# A nanobody against a bacterial sulfurtransferase

## The target and its site

The target is a bacterial sulfurtransferase, or possibly one domain of it.

Target sequence: MSFSYNGRVFLTDSEGFLLNKDEWSENLMLFMAQNLGLTLTEQHKIVIYEVRAYYKEYATTPAMRVLITTLKKKGHTDLASSVTLARLFPDGAAKTAAKLAGLPKPVKCI

The binder is a nanobody, numbered sequentially along its chain.

Starting binder sequence: QVQLVESGGGLVQAEGSLRLSCLVSGDISYTYLLGWYRQAPGKQREFVARINVFGTTYYADSVRGRFTISKDNSKKTLYLQMGSLQPEDTAVYYCRLLSYGDYWGQGTQVTVSS

The two are predicted to dock like this:
Amino acid sequence: MSFSYNGRVFLTDSEGFLLNKDEWSENLMLFMAQNLGLTLTEQHKIVIYEVRAYYKEYATTPAMRVLITTLKKKGHTDLASSVTLARLFPDGAAKTAAKLAGLPKPVKCI
Amino acid sequence: QVQLVESGGGLVQAEGSLRLSCLVSGDISYTYLLGWYRQAPGKQREFVARINVFGTTYYADSVRGRFTISKDNSKKTLYLQMGSLQPEDTAVYYCRLLSYGDYWGQGTQVTVSS
């Protein structure tokens, strides 16, 4: 799958996750969010950037429980609940934040 | 590209005060969070305080009422005013900038003697 932005073609999987994470930018994130019908607030951006920081440290994308725990540890107690995250990301916070972060879909560790 | 340099750490007696500074250099046009974290010996790094682009502040419960975070955008400097210091505040204090990247300073040691 693919989409075009600013005269460039970006390859995705069938669910819209970027295949090349190194192509991510904030402007691309805003474009992808617009296509999902989301207007990103500062709270949305904090969640997305904490997911990017988590991936930089652990080389994996956090699932929902880990996302909530990470947000608490980083001092975002106002964001660290399933209710708040569902309000920010109605279609699933861990999945949507990873997609907008240009990162692989969250998977459970086996 | 973004560099953070902490200063102002040192040795202080209990009930004393210190002011930490963090000089930010590089491209900071899209900063979403500036904050202070600390790591005591044998412990995980923990959140201390953060300030958003609008000046709204947040504090860990352990420092609320004793520490004040502030910033001076013209000097590109983040501050942590630490009052009523206790031995359990002994740690390396780190400045953090979260934007499209996650940037950390090298830290400054704060030691509070009893």
């Amino acid at each position: 799958m693919s989409f075009s932005y600013n005269g460039r073609v970006f390859l995705t999987d069938s669910e819209g996750f970027l295949l090349n994470k190194d192509e991510w930018s904030e402007n691309l994130m805003l474009f992808m969010a617009q296509n999902l019908g989301l207007t990103l607030t500062e709270q949305h951006k904090i969640v997305i950037y904490e997911v990017r920081a988590y991936y930089k440290e652990y080389a994996t994308t956090p699932a929902m429980r880990v996302l909530i725990t990470t947000l608490k540890k980083k001092g975002h107690t106002d964001l660290a609940s399933s209710v708040t995250l569902a309000r920010l990301f109605p279609d699933g916070a861990a999945k949507t934040a990873a997609k907008l972060a240009g990162l692989p879909k969250p998977v459970k560790c086996i | 590209q973004v560099q953070l340099v902490e200063s102002g750490g040192g040795l202080v007696q209990a009930e004393g005060s210190l002011r930490l500074s963090c000089l930010v250099s590089g491209d900071i046009s899209y900063t979403y969070l500036l904050g202070w974290y600390r790591q005591a010996p044998g412990k995980q790094r923990e959140f201390v305080a953060r300030i958003n682009v609008f000046g709204t502040t947040y504090y860990a419960d352990s420092v609320r009422g004793r520490f004040t975070i502030s910033k001076d955008n013209s000097k590109k400097t983040l501050y942590l005013q630490m009052g009523s210091l206790q031995p359990e505040d002994t740690a390396v204090y780190y400045c953090r900038l979260l934007s499209y990247g996650d940037y950390w300073g090298q830290g400054t040691q704060v030691t509070v003697s009893s």

The site is mostly helical. It includes the target's acidic E26, E42, E50 and D78, basic K45, R52, K56 and K74, and uncharged Y49 and A53, with W24, G75 and H76 in loops. The nanobody meets it with all three CDR loops and part of its framework.

All structures here are computed, and so is every verdict on whether a swap helps, harms or preserves binding; nothing is measured. Each mutant is made from the running best, which at first is the starting design.

## CDR1 and CDR3, around the target's H76, W24 and A53

The mutant with L to V at position 33 is set against the running best, and its predicted binding is far inferior. The binder's L33, in CDR1, only grazes the target's H76, yet with valine no reliable bound arrangement emerges. So faint a contact does not explain the loss; leucine may instead support the binder's own shape.

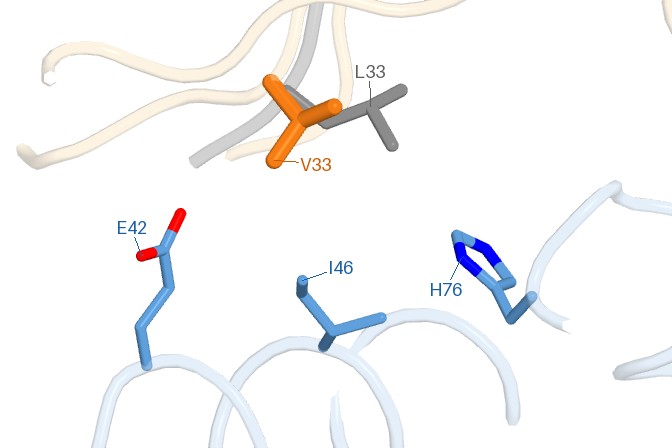
L to V at position 33, laid onto the earlier pose near the target's E42, I46 and H76, with the old side chain gray, the new one orange and target residues blue. In every panel, a dashed line is a polar contact in that particular model; only those that persist from model to model count as bonds in the text.

Probably, Y to T at position 100 leaves the binder holding the target more tightly. The CDR3 tyrosine lies against the target's W24 and Y49, whereas threonine rests on W24 and E26. The binder's Y32 also gains a hydrogen bond to the target's K45. A compact side chain may settle here more easily than a ring, and this mutant becomes the running best.

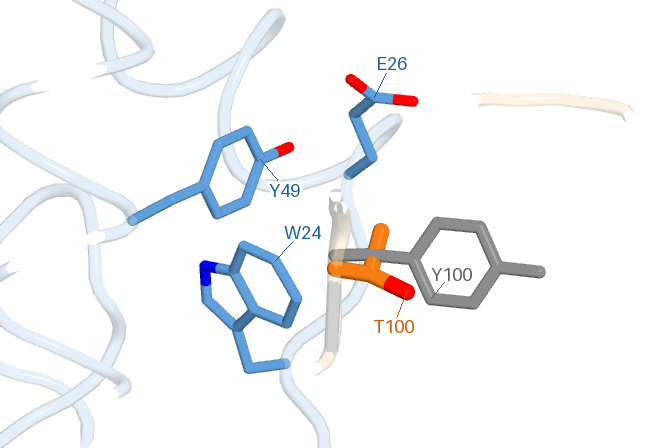
Y to T at position 100, with the target's W24, E26 and Y49.

Modelling of T to D at position 100 places it below the running best. Aspartate keeps the contact with the target's W24 but loses E26. It also brings a negative charge near that glutamate, which plausibly makes it a poor neighbour.

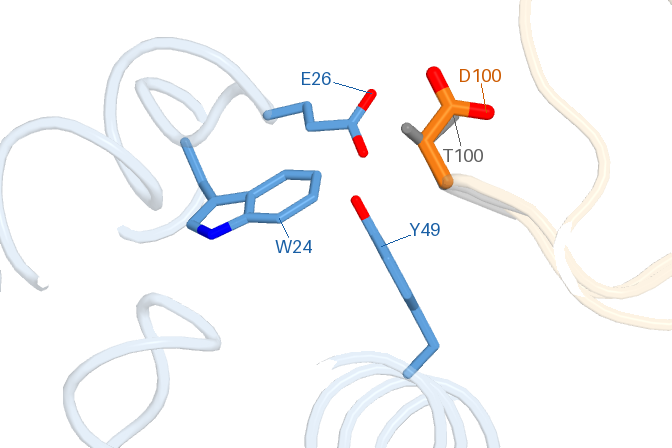
T to D at position 100, beside the target's W24, E26 and Y49.

With L to T at position 33, the predicted affinity for the target falls steeply. Leucine's light touch on the target's H76 again gives way to a complex that cannot be modelled with confidence. Valine and threonine are both shorter than leucine and branch next to the backbone, so length or shape seems to matter more than polarity.

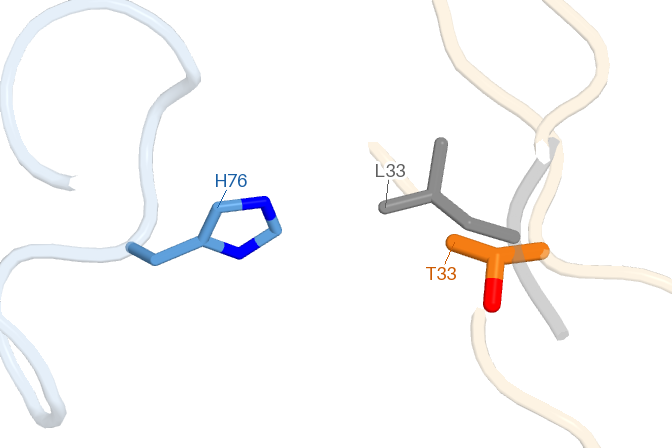
L to T at position 33, laid onto the earlier pose near the target's H76.

Set against the running best, the mutant with D to N at position 102 is about indistinguishable in predicted binding. Both side chains sit against the target's A53 from CDR3. Their shapes are similar and alanine has no charge to pair with, so the acid appears dispensable. The running best keeps D102.

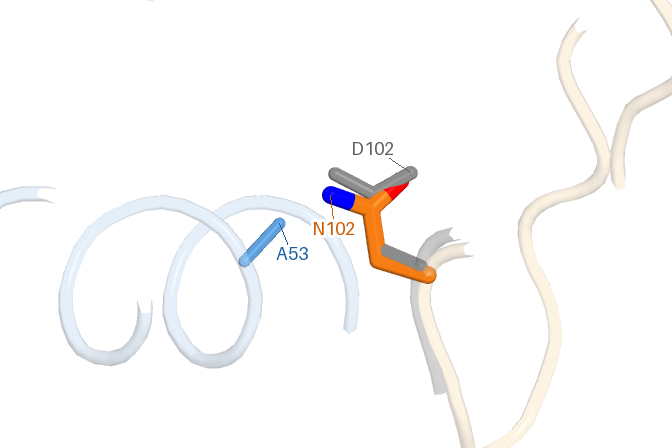
D to N at position 102, with the target's A53.

## CDR1 and CDR3, along the target's Y49 and E50

Y to R at position 30 probably makes the binder grip the target more tightly. Neither residue makes a lasting contact from this CDR1 position, and the binder's Y32 loses its hydrogen bond to the target's K45, so the contacts do not account for the gain. Longer-range attraction to the target's E26 is one possibility. R30 joins T100 in the running best, where the threonine now touches the target's Y49 as well.

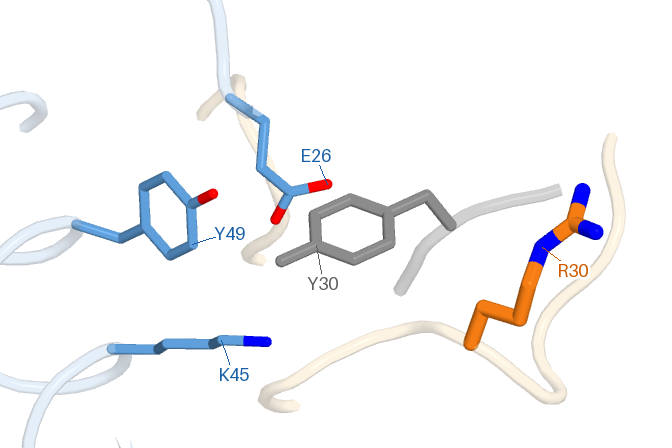
Y to R at position 30, with the target's E26, K45 and Y49.

For T to Y at position 100, the calculation gives a place below the running best. Threonine touches the target's W24, E26 and Y49, while the restored tyrosine meets only W24. Even beside target aromatics, a ring apparently fits this spot less well than a small side chain.

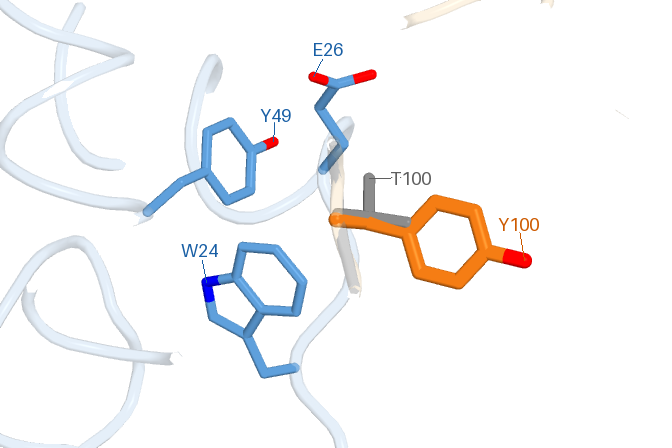
T to Y at position 100, among the target's W24, E26 and Y49.

With R to N at position 96, the expected affinity drops. The CDR3 arginine forms a salt bridge with the target's E50, despite lying near the like-charged K74; asparagine, shorter and neutral, holds on to nothing. The binder's R50 also loses its salt bridge to the target's D78 and gains a hydrogen bond to the K74 backbone. The pairing with E50 seems to be worth more than any relief from repulsion.

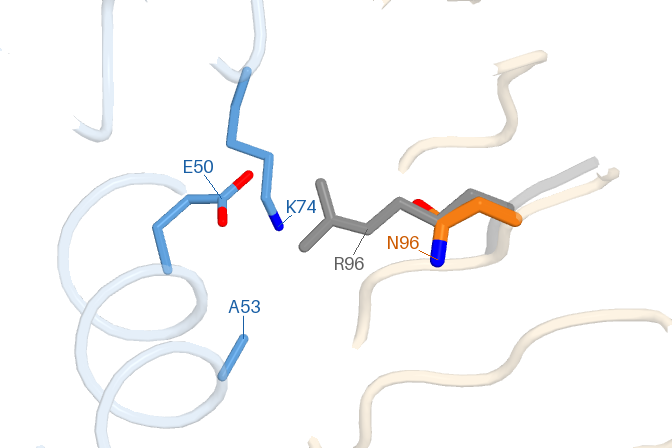
R to N at position 96, with the target's E50, A53 and K74.

The mutant with T to N at position 100 is compared with the running best, and its modelled binding is inferior. Asparagine retains the target's W24 and Y49 but loses E26. Since a neutral amide also falls short, charge alone is unlikely to explain this position. Threonine's branched shape and methyl group may matter, as none of the alternatives tried touches E26.

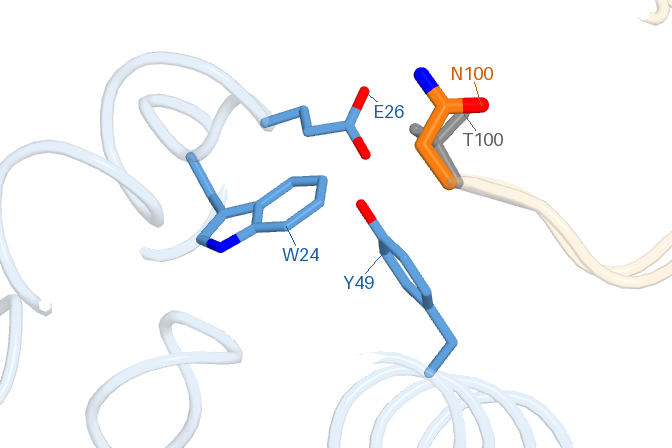
T to N at position 100, next to the target's W24, E26 and Y49.

In all likelihood, S to F at position 99 leaves the binder less tightly bound. The CDR3 serine just brushes the target's Y49, and phenylalanine does no more than brush Y49 and E26. The backbone of the binder's D102 gains a hydrogen bond to the target's K56, but that does not compensate. The ring seems to add bulk without finding a surface to cover.

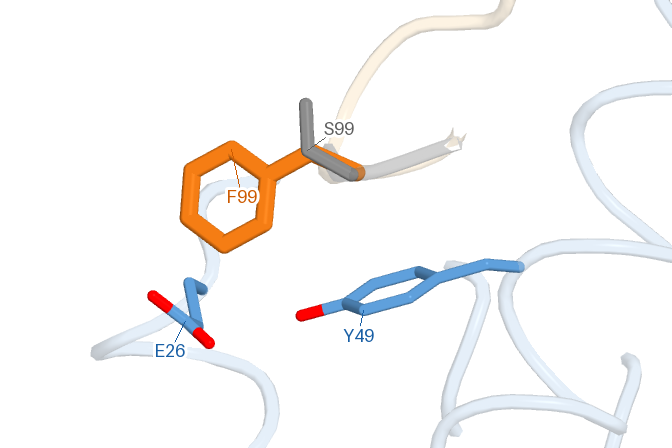
S to F at position 99, with the target's E26 and Y49.

Prediction puts L to S at position 98 far below the running best. This CDR3 leucine presses against the target's Y49 and E50, whereas serine only skims Y49 and A53, and the binder's T100 loses Y49 too. New contacts appear elsewhere: the binder's Y32 and R50 hydrogen-bond to the target's K45 and H76 respectively, and its L33 meets E50. They apparently cannot replace a hydrophobic side chain seated on the helix.

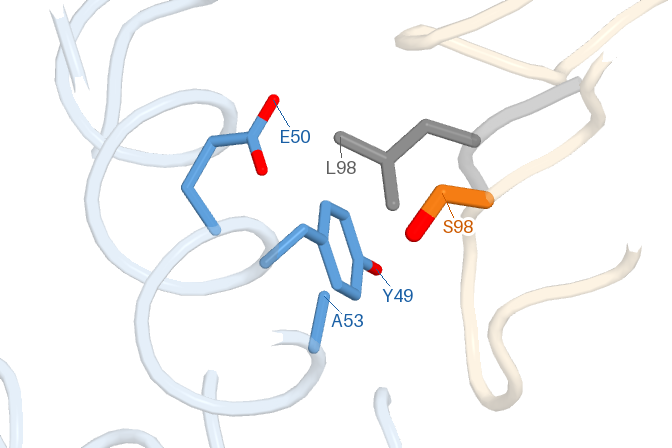
L to S at position 98, with the target's Y49, E50 and A53.

With S to Y at position 99, the computed affinity falls sharply. Like phenylalanine, tyrosine trades serine's faint contact with the target's Y49 for faint contacts with Y49 and E26. Both results suggest that a large ring is unwelcome, though the contacts do not show why tyrosine costs more.

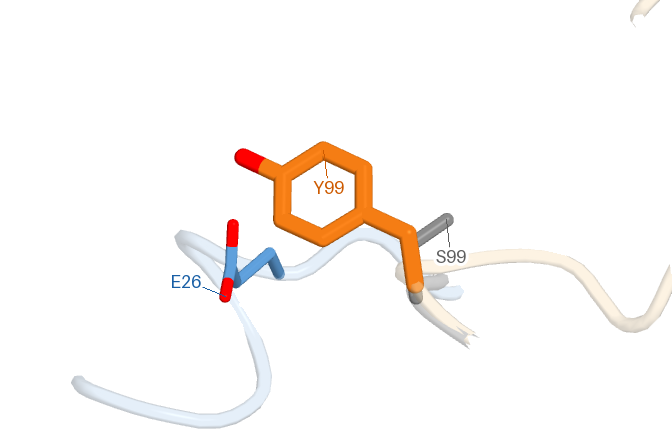
S to Y at position 99, near the target's E26.

Held up against the running best, the mutant with L to Y at position 98 shows far inferior predicted binding. Leucine's close fit on the target's Y49 and E50 gives way to no dependable placement of the binder. Serine is presumably too small to fill this space, and tyrosine too large and rigid to enter it.

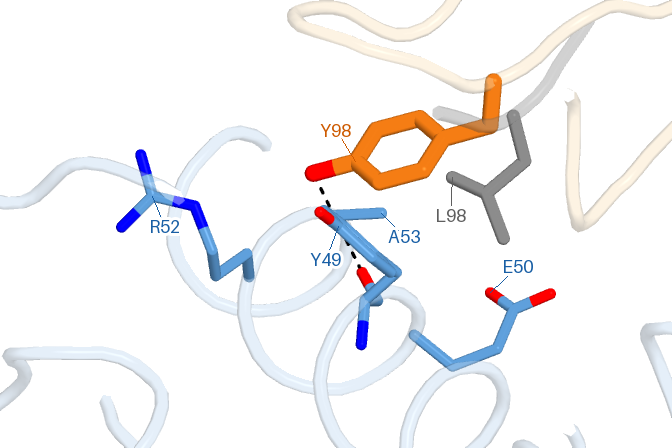
L to Y at position 98, with the target's Y49, E50, R52 and A53.

## CDR2, facing the target's E42 and the K74 to D78 stretch

N to H at position 52 probably leaves the binder attached much more weakly. The asparagine lies against the target's E42 and hydrogen-bonds to it, while the histidine mutant yields no trustworthy complex. Histidine can also donate a hydrogen bond, but its bulkier ring may not suit the available space.

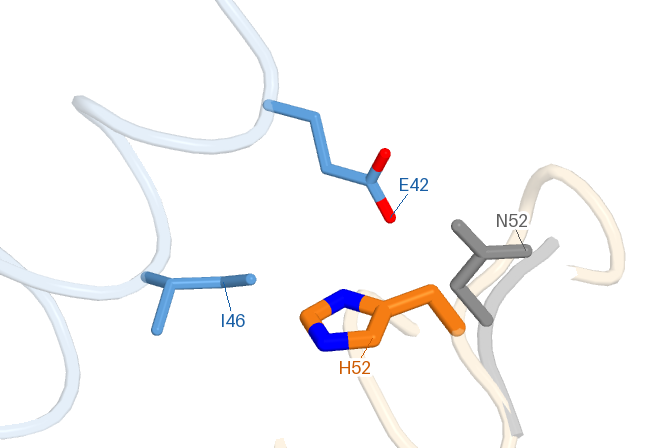
N to H at position 52, laid onto the earlier pose beside the target's E42 and I46.

Modelling places R to N at position 50 far above the running best. Arginine hydrogen-bonds to the target's G75 backbone, rests on H76 and forms a salt bridge with D78. Asparagine gives these up for a hydrogen bond to the target's K74 backbone, and the backbone of the binder's D102 gains one to the target's K56.

A short, neutral amide may let the surfaces close more comfortably, and may spare the cost of immobilising a long, charged side chain. A salt bridge, then, is no proof that a residue is the best choice. N50 is carried forward with R30 and T100.

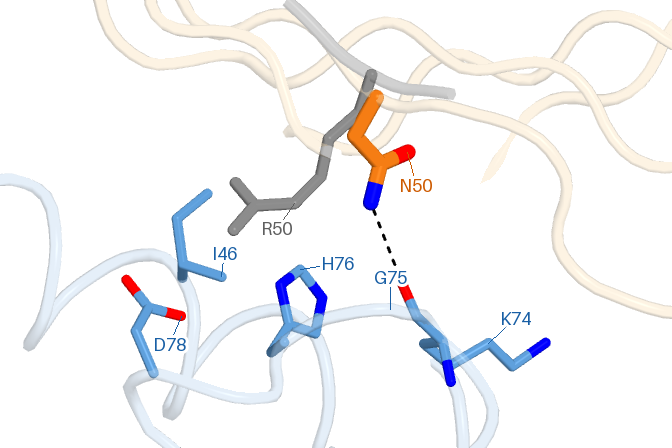
R to N at position 50, with the target's I46, K74, G75, H76 and D78.

## CDR1 and CDR3, at the target's E26 and E50

With S to F at position 29, the predicted affinity declines greatly. The CDR1 serine lightly touches the target's E26, and phenylalanine makes no persistent contact. That small difference hardly explains the outcome, although an exposed ring could disturb the loop.

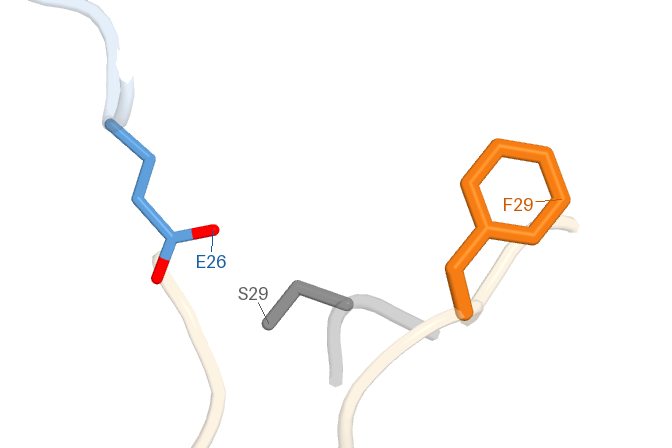
S to F at position 29, near the target's E26.

The mutant with R to V at position 96 is weighed against the running best, and its computed binding is far inferior. Valine cannot reproduce arginine's salt bridge to the target's E50, and no convincing bound structure results. Together with the asparagine mutant, this suggests that the position needs reach and positive charge.

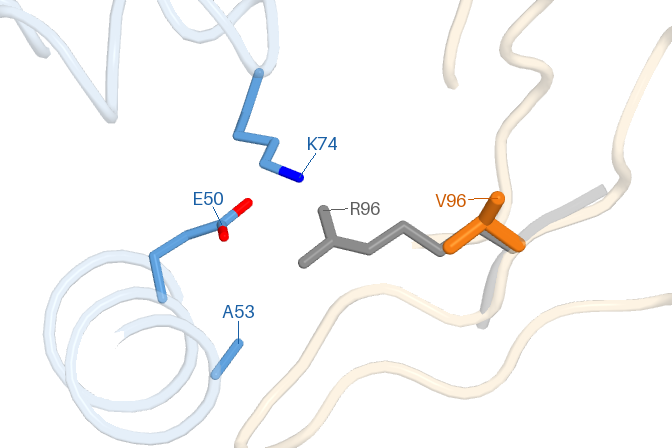
R to V at position 96, laid onto the earlier pose with the target's E50, A53 and K74.

## The whole interface

The best design overall carries Y to R at position 30, R to N at position 50 and Y to T at position 100. It is predicted to bind far better than the starting design, and its interface is modelled with confidence.

Final binder sequence: QVQLVESGGGLVQAEGSLRLSCLVSGDISRTYLLGWYRQAPGKQREFVANINVFGTTYYADSVRGRFTISKDNSKKTLYLQMGSLQPEDTAVYYCRLLSTGDYWGQGTQVTVSS

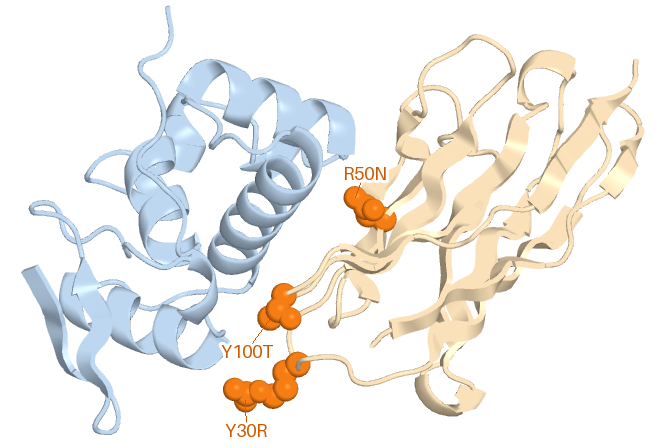
The whole final complex, with the target pale blue, the binder pale orange and the side chains that differ from the start as orange spheres.

## What the target wants from a binder

The predictions favor a CDR3 fitted closely to the helix bearing the target's Y49 and E50. In the binder, that means a long positive side chain at position 96 to pair with E50, a medium-sized hydrophobic leucine at 98, and a compact threonine at 100 against the target's W24, E26 and Y49. Position 102 accepts aspartate or asparagine. In the final model, the backbones of the binder's T100 and D102 also hydrogen-bond to the target's R52 and K56 respectively.

In CDR2, the predictions favor small amides: N50 for the target's K74 backbone and N52 against its E42. The binder's F54 also meets E42, its framework Y37 and F47 cover the target's K74, and its T31 engages the target's K45 and Y49, although no mutant tests these residues. The binder's L33 and R30 are preferred for reasons that direct contacts do not reveal.

The modelled results argue against rings at binder positions 29, 52, 98, 99 and 100, against shortening 33, 96 or 98, and against aspartate or asparagine at 100. Across this site, a side chain of the proper size appears to count for more than a larger one with more possible contacts.